The surface that the binder covers is a patchwork of helices, loops and a short stretch of strand on a bacterial PIN domain-containing protein. The binder is a nanobody, and each round applied changes to the best design so far, called the template. All structures and binding effects described here were inferred by computation, not measured.

Target sequence: MSRVLLDTHLLLWWLKDDPRLPPSLVTELQTDQHDVLISQASLWEMAIKVNLGRLSVDLKVLEQRVPDEGFQWLPISNEHLLEVAQLEPIEGHRDPFDRLLVAQCRVEPLLLFTCDRALQAYGACVRLIT

Starting nanobody: QVQLQESGGGLVQAGGSLRLSCTTSGRTSRINVDSWFRQAPGEEREFVGAIRRLGGRTYYADSVKGRFTISRDNAKNTFYLQMNSLKTEDTAVYYCAAGRRAARYYHPGGMNYWGQGTQVTVSS

The predicted pose of the binder on its target:
Amino acid sequence: MSRVLLDTHLLLWWLKDDPRLPPSLVTELQTDQHDVLISQASLWEMAIKVNLGRLSVDLKVLEQRVPDEGFQWLPISNEHLLEVAQLEPIEGHRDPFDRLLVAQCRVEPLLLFTCDRALQAYGACVRLIT
Amino acid sequence: QVQLQESGGGLVQAGGSLRLSCTTSGRTSRINVDSWFRQAPGEEREFVGAIRRLGGRTYYADSVKGRFTISRDNAKNTFYLQMNSLKTEDTAVYYCAAGRRAARYYHPGGMNYWGQGTQVTVSS
Repeated sequence: MSRVLLDTHLLLWWLKDDPRLPPSLVTELQTDQHDVLISQASLWEMAIKVNLGRLSVDLKVLEQRVPDEGFQWLPISNEHLLEVAQLEPIEGHRDPFDRLLVAQCRVEPLLLFTCDRALQAYGACVRLIT
Repeated sequence: QVQLQESGGGLVQAGGSLRLSCTTSGRTSRINVDSWFRQAPGEEREFVGAIRRLGGRTYYADSVKGRFTISRDNAKNTFYLQMNSLKTEDTAVYYCAAGRRAARYYHPGGMNYWGQGTQVTVSS
């Protein structure tokens, strides 16, 4: 059973049954082939967006929804934060939350599922979801 | 694996009540949602209601909201559908189901395990 980390968009799309999720990924996540983790960095990102009015989500409800899915919260550690300082720069990509997710995947390790093509530059720990 | 068995179906007059039970057995530790679906002849299987295992939040189809109640007895590994104010339109085979992911509680494809179904007939 492989360990995977969903990025913030994939989590939100999963919880909303958003048609932007590929049907093959939906089927894949329904099976027991993955231990699925969600980063506290994603919760932090969502909290900022909710505060700014850019995301309409009840975060206390969402906090409960993650374990309801059988997903596991991944805390942020000092090792994750120190790894961010070692990441290669990518032109035009400065999202601190995405960089932290990549760092977590390198440290644990985990396979990062993302729709962000720019993150492919970080190598084998990133799986682009198309 | 996980086995589901419905009980409590039968014939009831319109306006009456009926309680369905679904007993689960086997490897239930990864189940996170319990759902009821129904299917009338010639129709697709439709969502009736669900209960999440963590926190116990319930969801209902609009057609049954206010009339049907889902509950769960963790000690008996059983969940229930209390159906009140029954209408002839509620006549169907009722299925219990269980899923590993709660987000798709309303979709048959989101369920991993199914019971065999129990007939509910509401006569006028």

Residues are numbered sequentially along each chain, not by an antibody scheme. The starting nanobody could not be placed reliably on the target.

## Round 1: positions 52 and 102

The pair R52->Y/A102->R, in the binder's CDR2 and CDR3 loops, ranked worse than the template. Neither design had a dependable binding position, so contacts could not explain the loss.

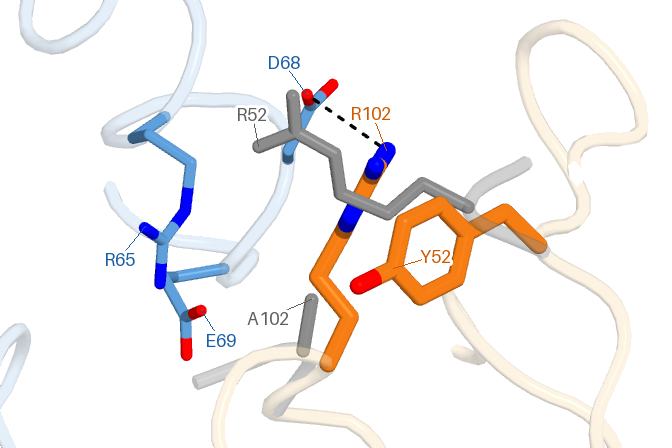
R52->Y/A102->R near target R65, D68 and E69, with old side chains in gray, new ones in orange and target residues in blue. Each close-up shows one of several predicted models, with close polar atoms joined by dashes; the discussion ignores those that don't recur across predictions.

## Round 2: position 104

R104->M in CDR3 scored below the template. It removed a positive charge while keeping a long side chain, but the binder's placement stayed too uncertain to interpret.

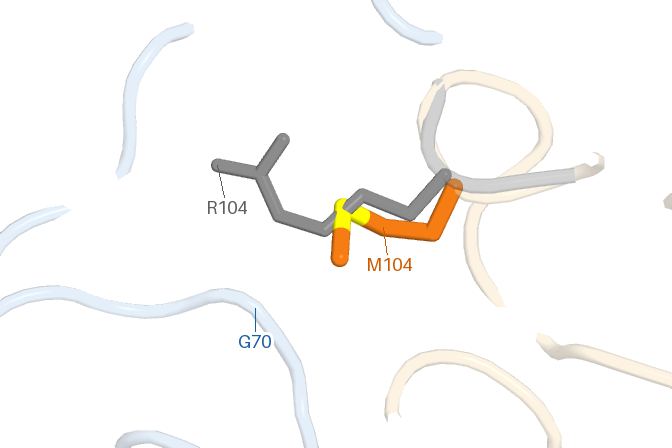
R104->M near target G70, with the old binder laid onto the new pose.

## Round 3: position 103

A103->S, which added a hydroxyl to CDR3, was predicted to be harmful. With no settled complex before or after, the cause was unclear.

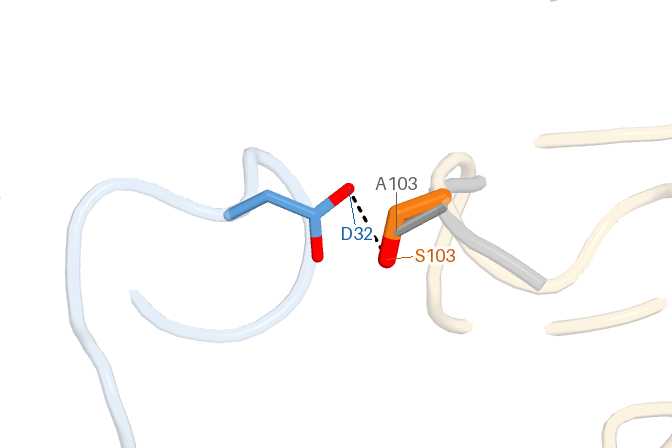
A103->S near target D32, with the old binder superimposed on the new pose.

## Round 4: positions 30 and 103

R30->F/A103->W put aromatic rings into CDR1 and CDR3 and ranked worse. Again there were no trustworthy contacts to compare, and the starting design remained the template.

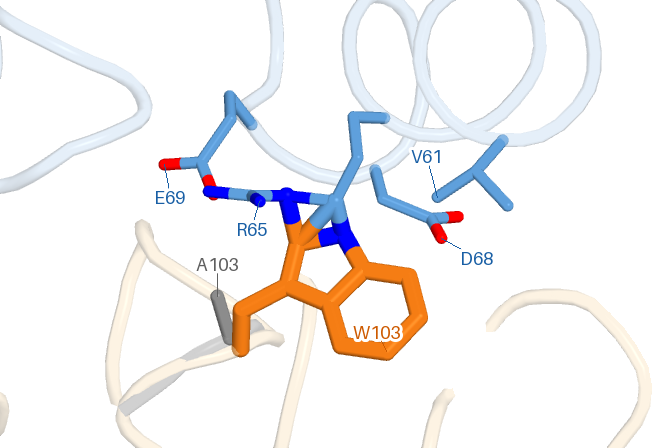
A103->W near target V61, R65, D68 and E69, with the old binder laid onto the new pose.

## Round 5: position 100

With R100->M in CDR3, predicted binding was far stronger. The nanobody now took up a defined position, with its M100 resting against target loop residues T31 and D32. Methionine is flexible and uncharged, and probably suited this close packing better than arginine, whose charged tip is costly to strip of water. The variant became the template.

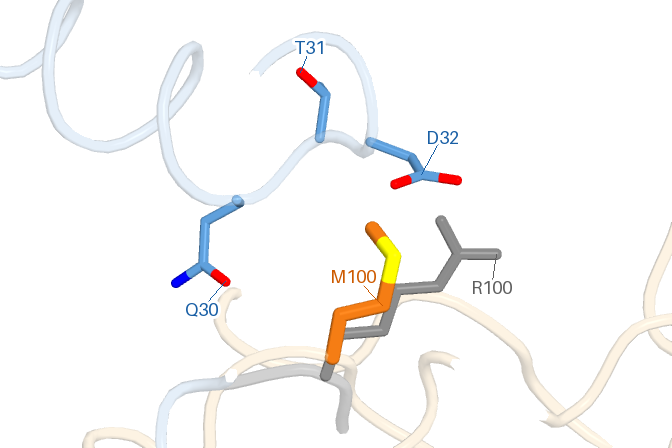
R100->M beside target Q30, T31 and D32.

## Round 6: positions 109 and 112

G109->R/N112->R in CDR3 scored far below the template. Binder G109 had only grazed target Q30, whereas binder N112 had hydrogen-bonded to that residue's backbone. With the arginines, the complex was no longer well defined. Loss of that bond, added bulk or added charge could each have contributed.

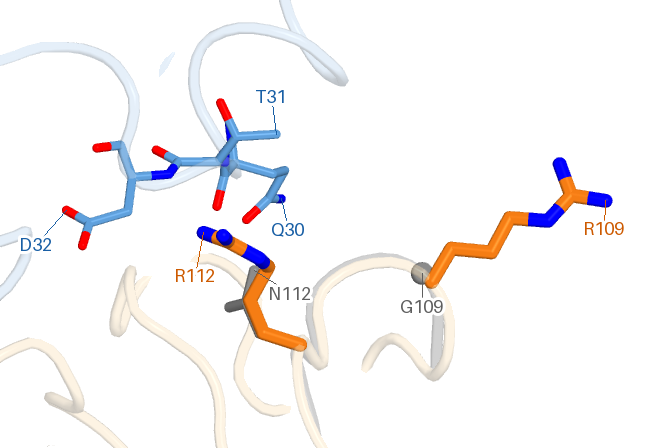
G109->R/N112->R laid onto the template's pose, near target Q30, T31 and D32.

## Round 7: position 52

R52->Y, this time alone, ranked better. Binder R52 had formed a salt bridge with target D68, but had also sat near the positive target R65. Tyrosine lay against D68 without carrying a charge, so relief from repulsion may have outweighed the lost bridge. The change was carried forward. In round 1, a second change and a different template had kept it from being judged separately.

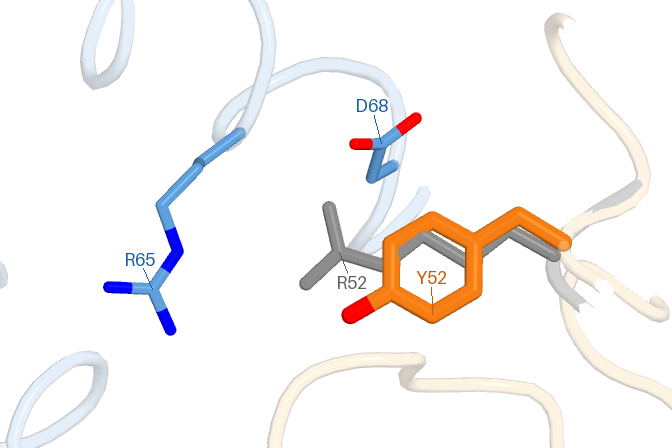
R52->Y beside target R65 and D68.

## Round 8: positions 100 and 101

The CDR3 pair M100->K/R101->W made predicted binding far weaker, and the binder lost its defined position. Its R101 had nestled against target W14, E69 and F71 while hydrogen-bonding to the backbone of target L29 and E69, a pattern tryptophan was unlikely to reproduce. Lysine also returned a charge to the spot where binder M100 had met target T31 and D32. Either change could have been responsible.

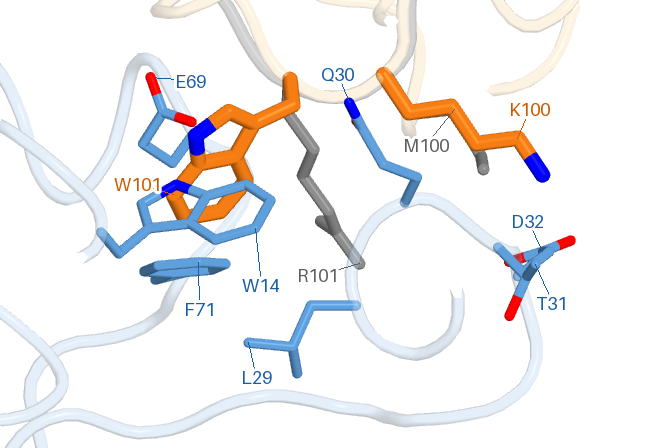
M100->K/R101->W laid onto the template's pose, among target W14, L29, T31, D32, E69 and F71.

## Round 9: position 30

R30->H in CDR1 ranked worse. The arginine had touched target M1 and D32 and formed salt bridges with target D32 and D35. Histidine kept no lasting contact, presumably because it is shorter and mostly neutral.

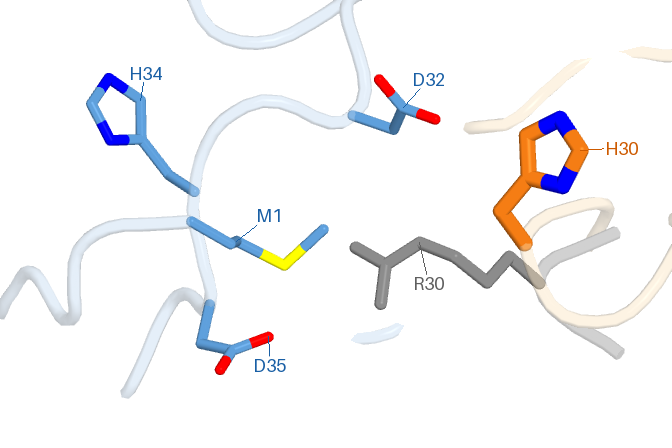
R30->H near target M1, D32, H34 and D35.

## Round 10: positions 52 and 104

Y52->F/R104->S scored far below the template and left the binding position uncertain. Binder Y52, which had leaned on target D68, lost only its hydroxyl. Binder R104 had lain against target W14 and D17, with a hydrogen bond to the W14 backbone and a salt bridge to D17. Its replacement was chemically the larger change, but this round could not divide the blame.

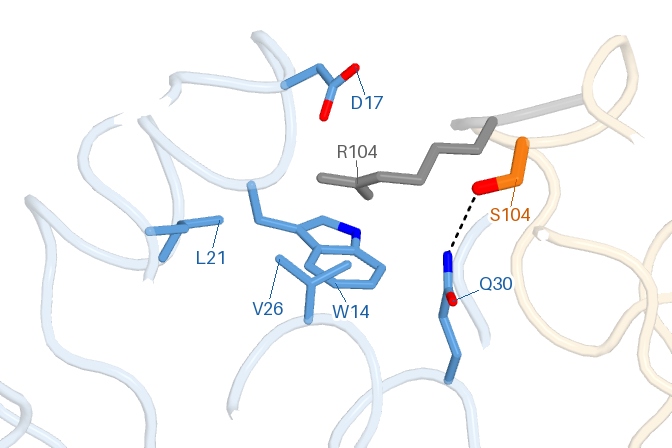
R104->S near target W14, D17, L21, V26 and Q30.

## Round 11: position 109

G109->E in CDR3 was predicted to be harmless, ranking about level with the template. Like glycine, glutamate only brushed target Q30, suggesting a position on the rim with room to spare. Binder R30 gained a hydrogen bond to the backbone of target H34 without evident benefit, and the change was not kept.

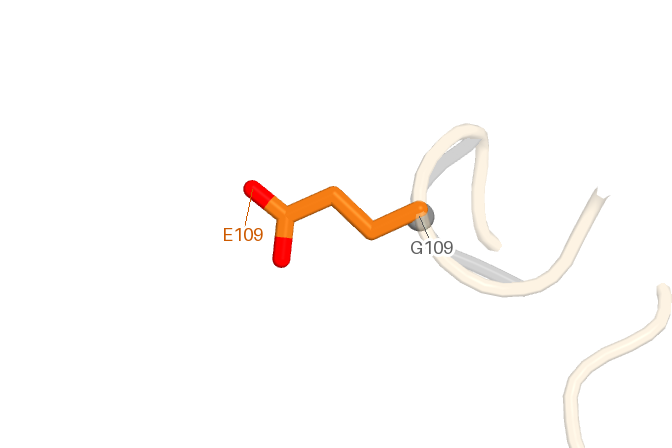
G109->E, with no target residue close enough to be drawn.

## Round 12: position 100

M100->E ranked far worse. Methionine's packing against target T31 and D32 gave way to a complex with no reliable arrangement. Glutamate may have been repelled by D32, but since arginine had also fared poorly here, the broader inference was that this position disfavored either charge.

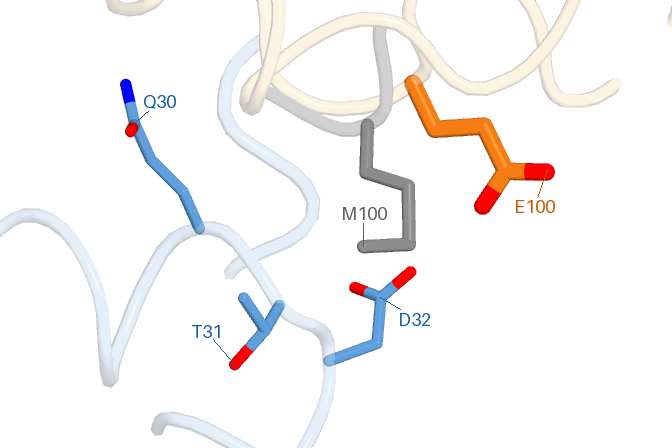
M100->E near target Q30, T31 and D32.

## Round 13: position 30

After R30->G, predicted binding was far weaker. Glycine replaced neither the contact with target M1 nor the salt bridges to target D32 and D35.

Other contacts shifted too. Binder N32 left target D68, binder M100 moved from target D32 to Q33, binder R101 traded its bond to the target's E69 backbone for one to the H34 backbone, and binder A103 met target W14. Glycine may have loosened CDR1 as well as removing an anchor, which would explain why it cost more than histidine.

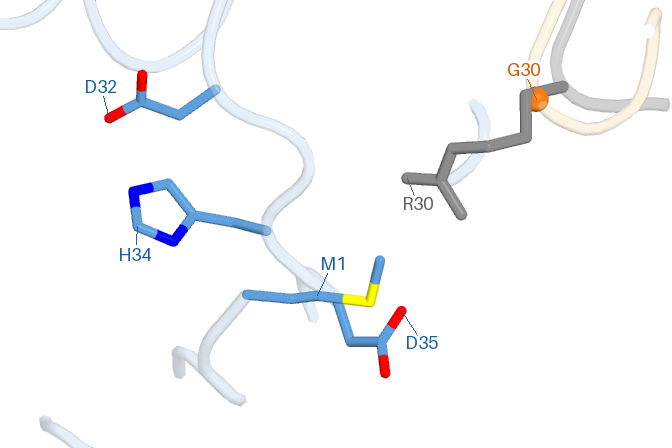
R30->G near target M1, D32, H34 and D35.

## Round 14: positions 52 and 103

Y52->L/A103->S was predicted to be very harmful. In the template, binder Y52 had rested on target D68, and the backbone of binder A103 had hydrogen-bonded to target E69. The variant could not be placed with confidence. Branched leucine may have been a poor substitute for a flat ring, although its effect was not separated from the serine's.

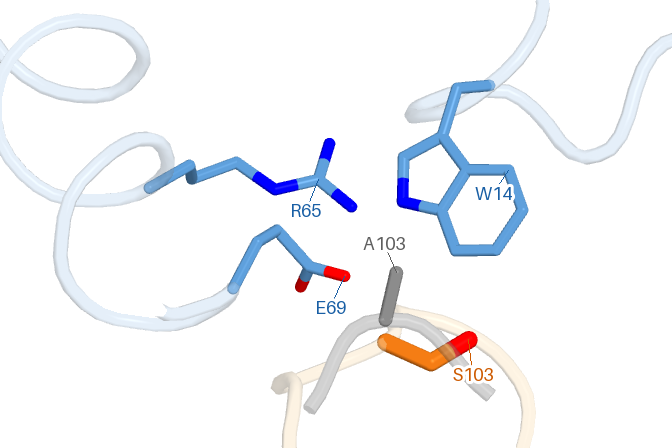
A103->S laid onto the template's pose, near target W14, R65 and E69.

## Round 15: position 100

M100->Y scored about the same as the template. Tyrosine preserved the packing against target T31 and D32 and added a hydrogen bond to D32. Elsewhere, binder A103 reached target W14 and the backbone of binder G110 bonded to target Q30, but binder R30 lost its salt bridge to D32. The gains and the loss apparently balanced, and methionine stayed.

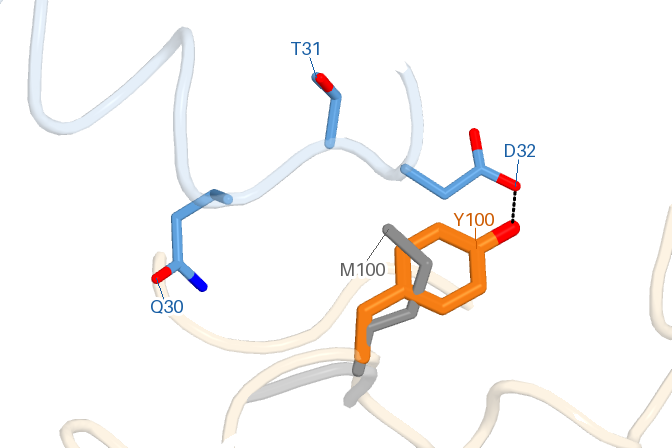
M100->Y beside target Q30, T31 and D32.

## Round 16: positions 34 and 103

D34->M/A103->S ranked better and became the template. Binder S103 kept the backbone hydrogen bond to target E69 and added another through its hydroxyl, while binder A102 gained a backbone-to-backbone bond with target D68. Binder position 34, in CDR1, made no stable contact before or after, though removing its negative charge could have helped indirectly. Serine could not take sole credit, since both earlier variants containing it had ranked below their templates.

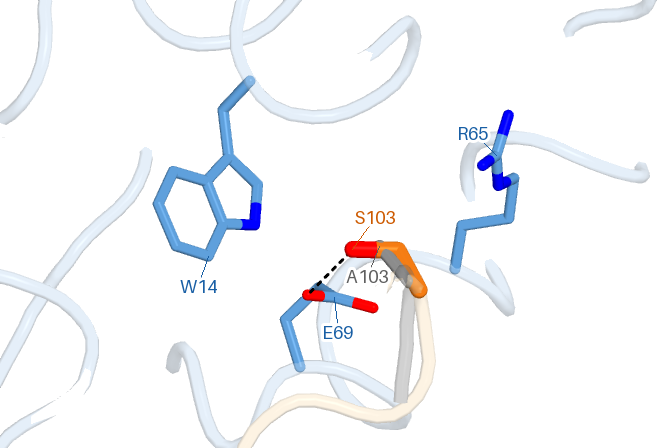
A103->S near target W14, R65 and E69.

## Round 17: position 104

On its own, R104->S scored below the template and was not kept. Serine hydrogen-bonded to target Q30 but gave up arginine's contacts with target W14 and D17, including the salt bridge. Binder R30 also left target M1, and binder R101 lost a bond to the backbone of target T31. A short polar side chain apparently could not replace arginine's reach and charge.

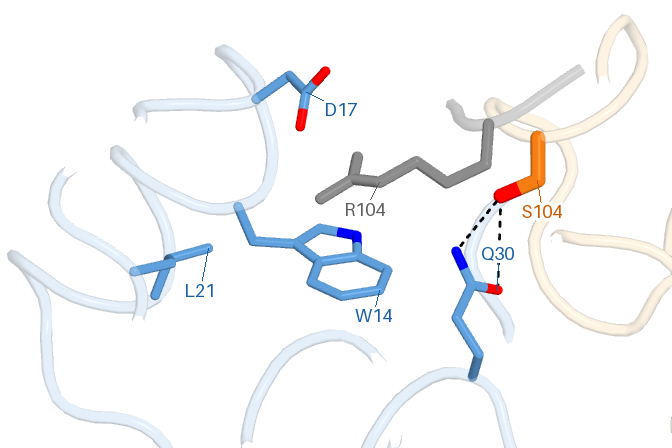
R104->S near target W14, D17, L21 and Q30.

## The resulting design

The best design came from round 16. It carried D34->M/R52->Y/R100->M/A103->S, ranked far better than the start and had a confidently predicted interface.

Final sequence: QVQLQESGGGLVQAGGSLRLSCTTSGRTSRINVMSWFRQAPGEEREFVGAIYRLGGRTYYADSVKGRFTISRDNAKNTFYLQMNSLKTEDTAVYYCAAGMRASRYYHPGGMNYWGQGTQVTVSS

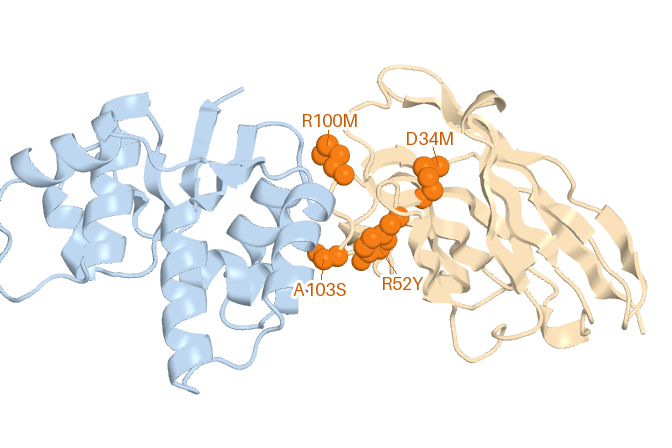
The whole final complex, with the target in pale blue, the binder in pale orange and side chains that differ from the start as orange spheres.

Against this target, the predictions favored arginine at binder position 30, pairing with target D32 and D35, and at 104, engaging target W14 and D17. Binder R101 sat against target W14, E69 and F71, though it was never changed alone. Binder N32, L54, Y106 and N112 added contacts with target D68, P67, D17 and Q30, respectively.

Other binder positions fared better uncharged. The predictions favored methionine or tyrosine at 100, tyrosine at 52, and serine at 103 together with methionine at 34. They argued against a charge of either sign at 100, a positive charge at 52 beside target R65, shorter replacements for the arginines at 30 and 104, and the pair of arginines at 109 and 112.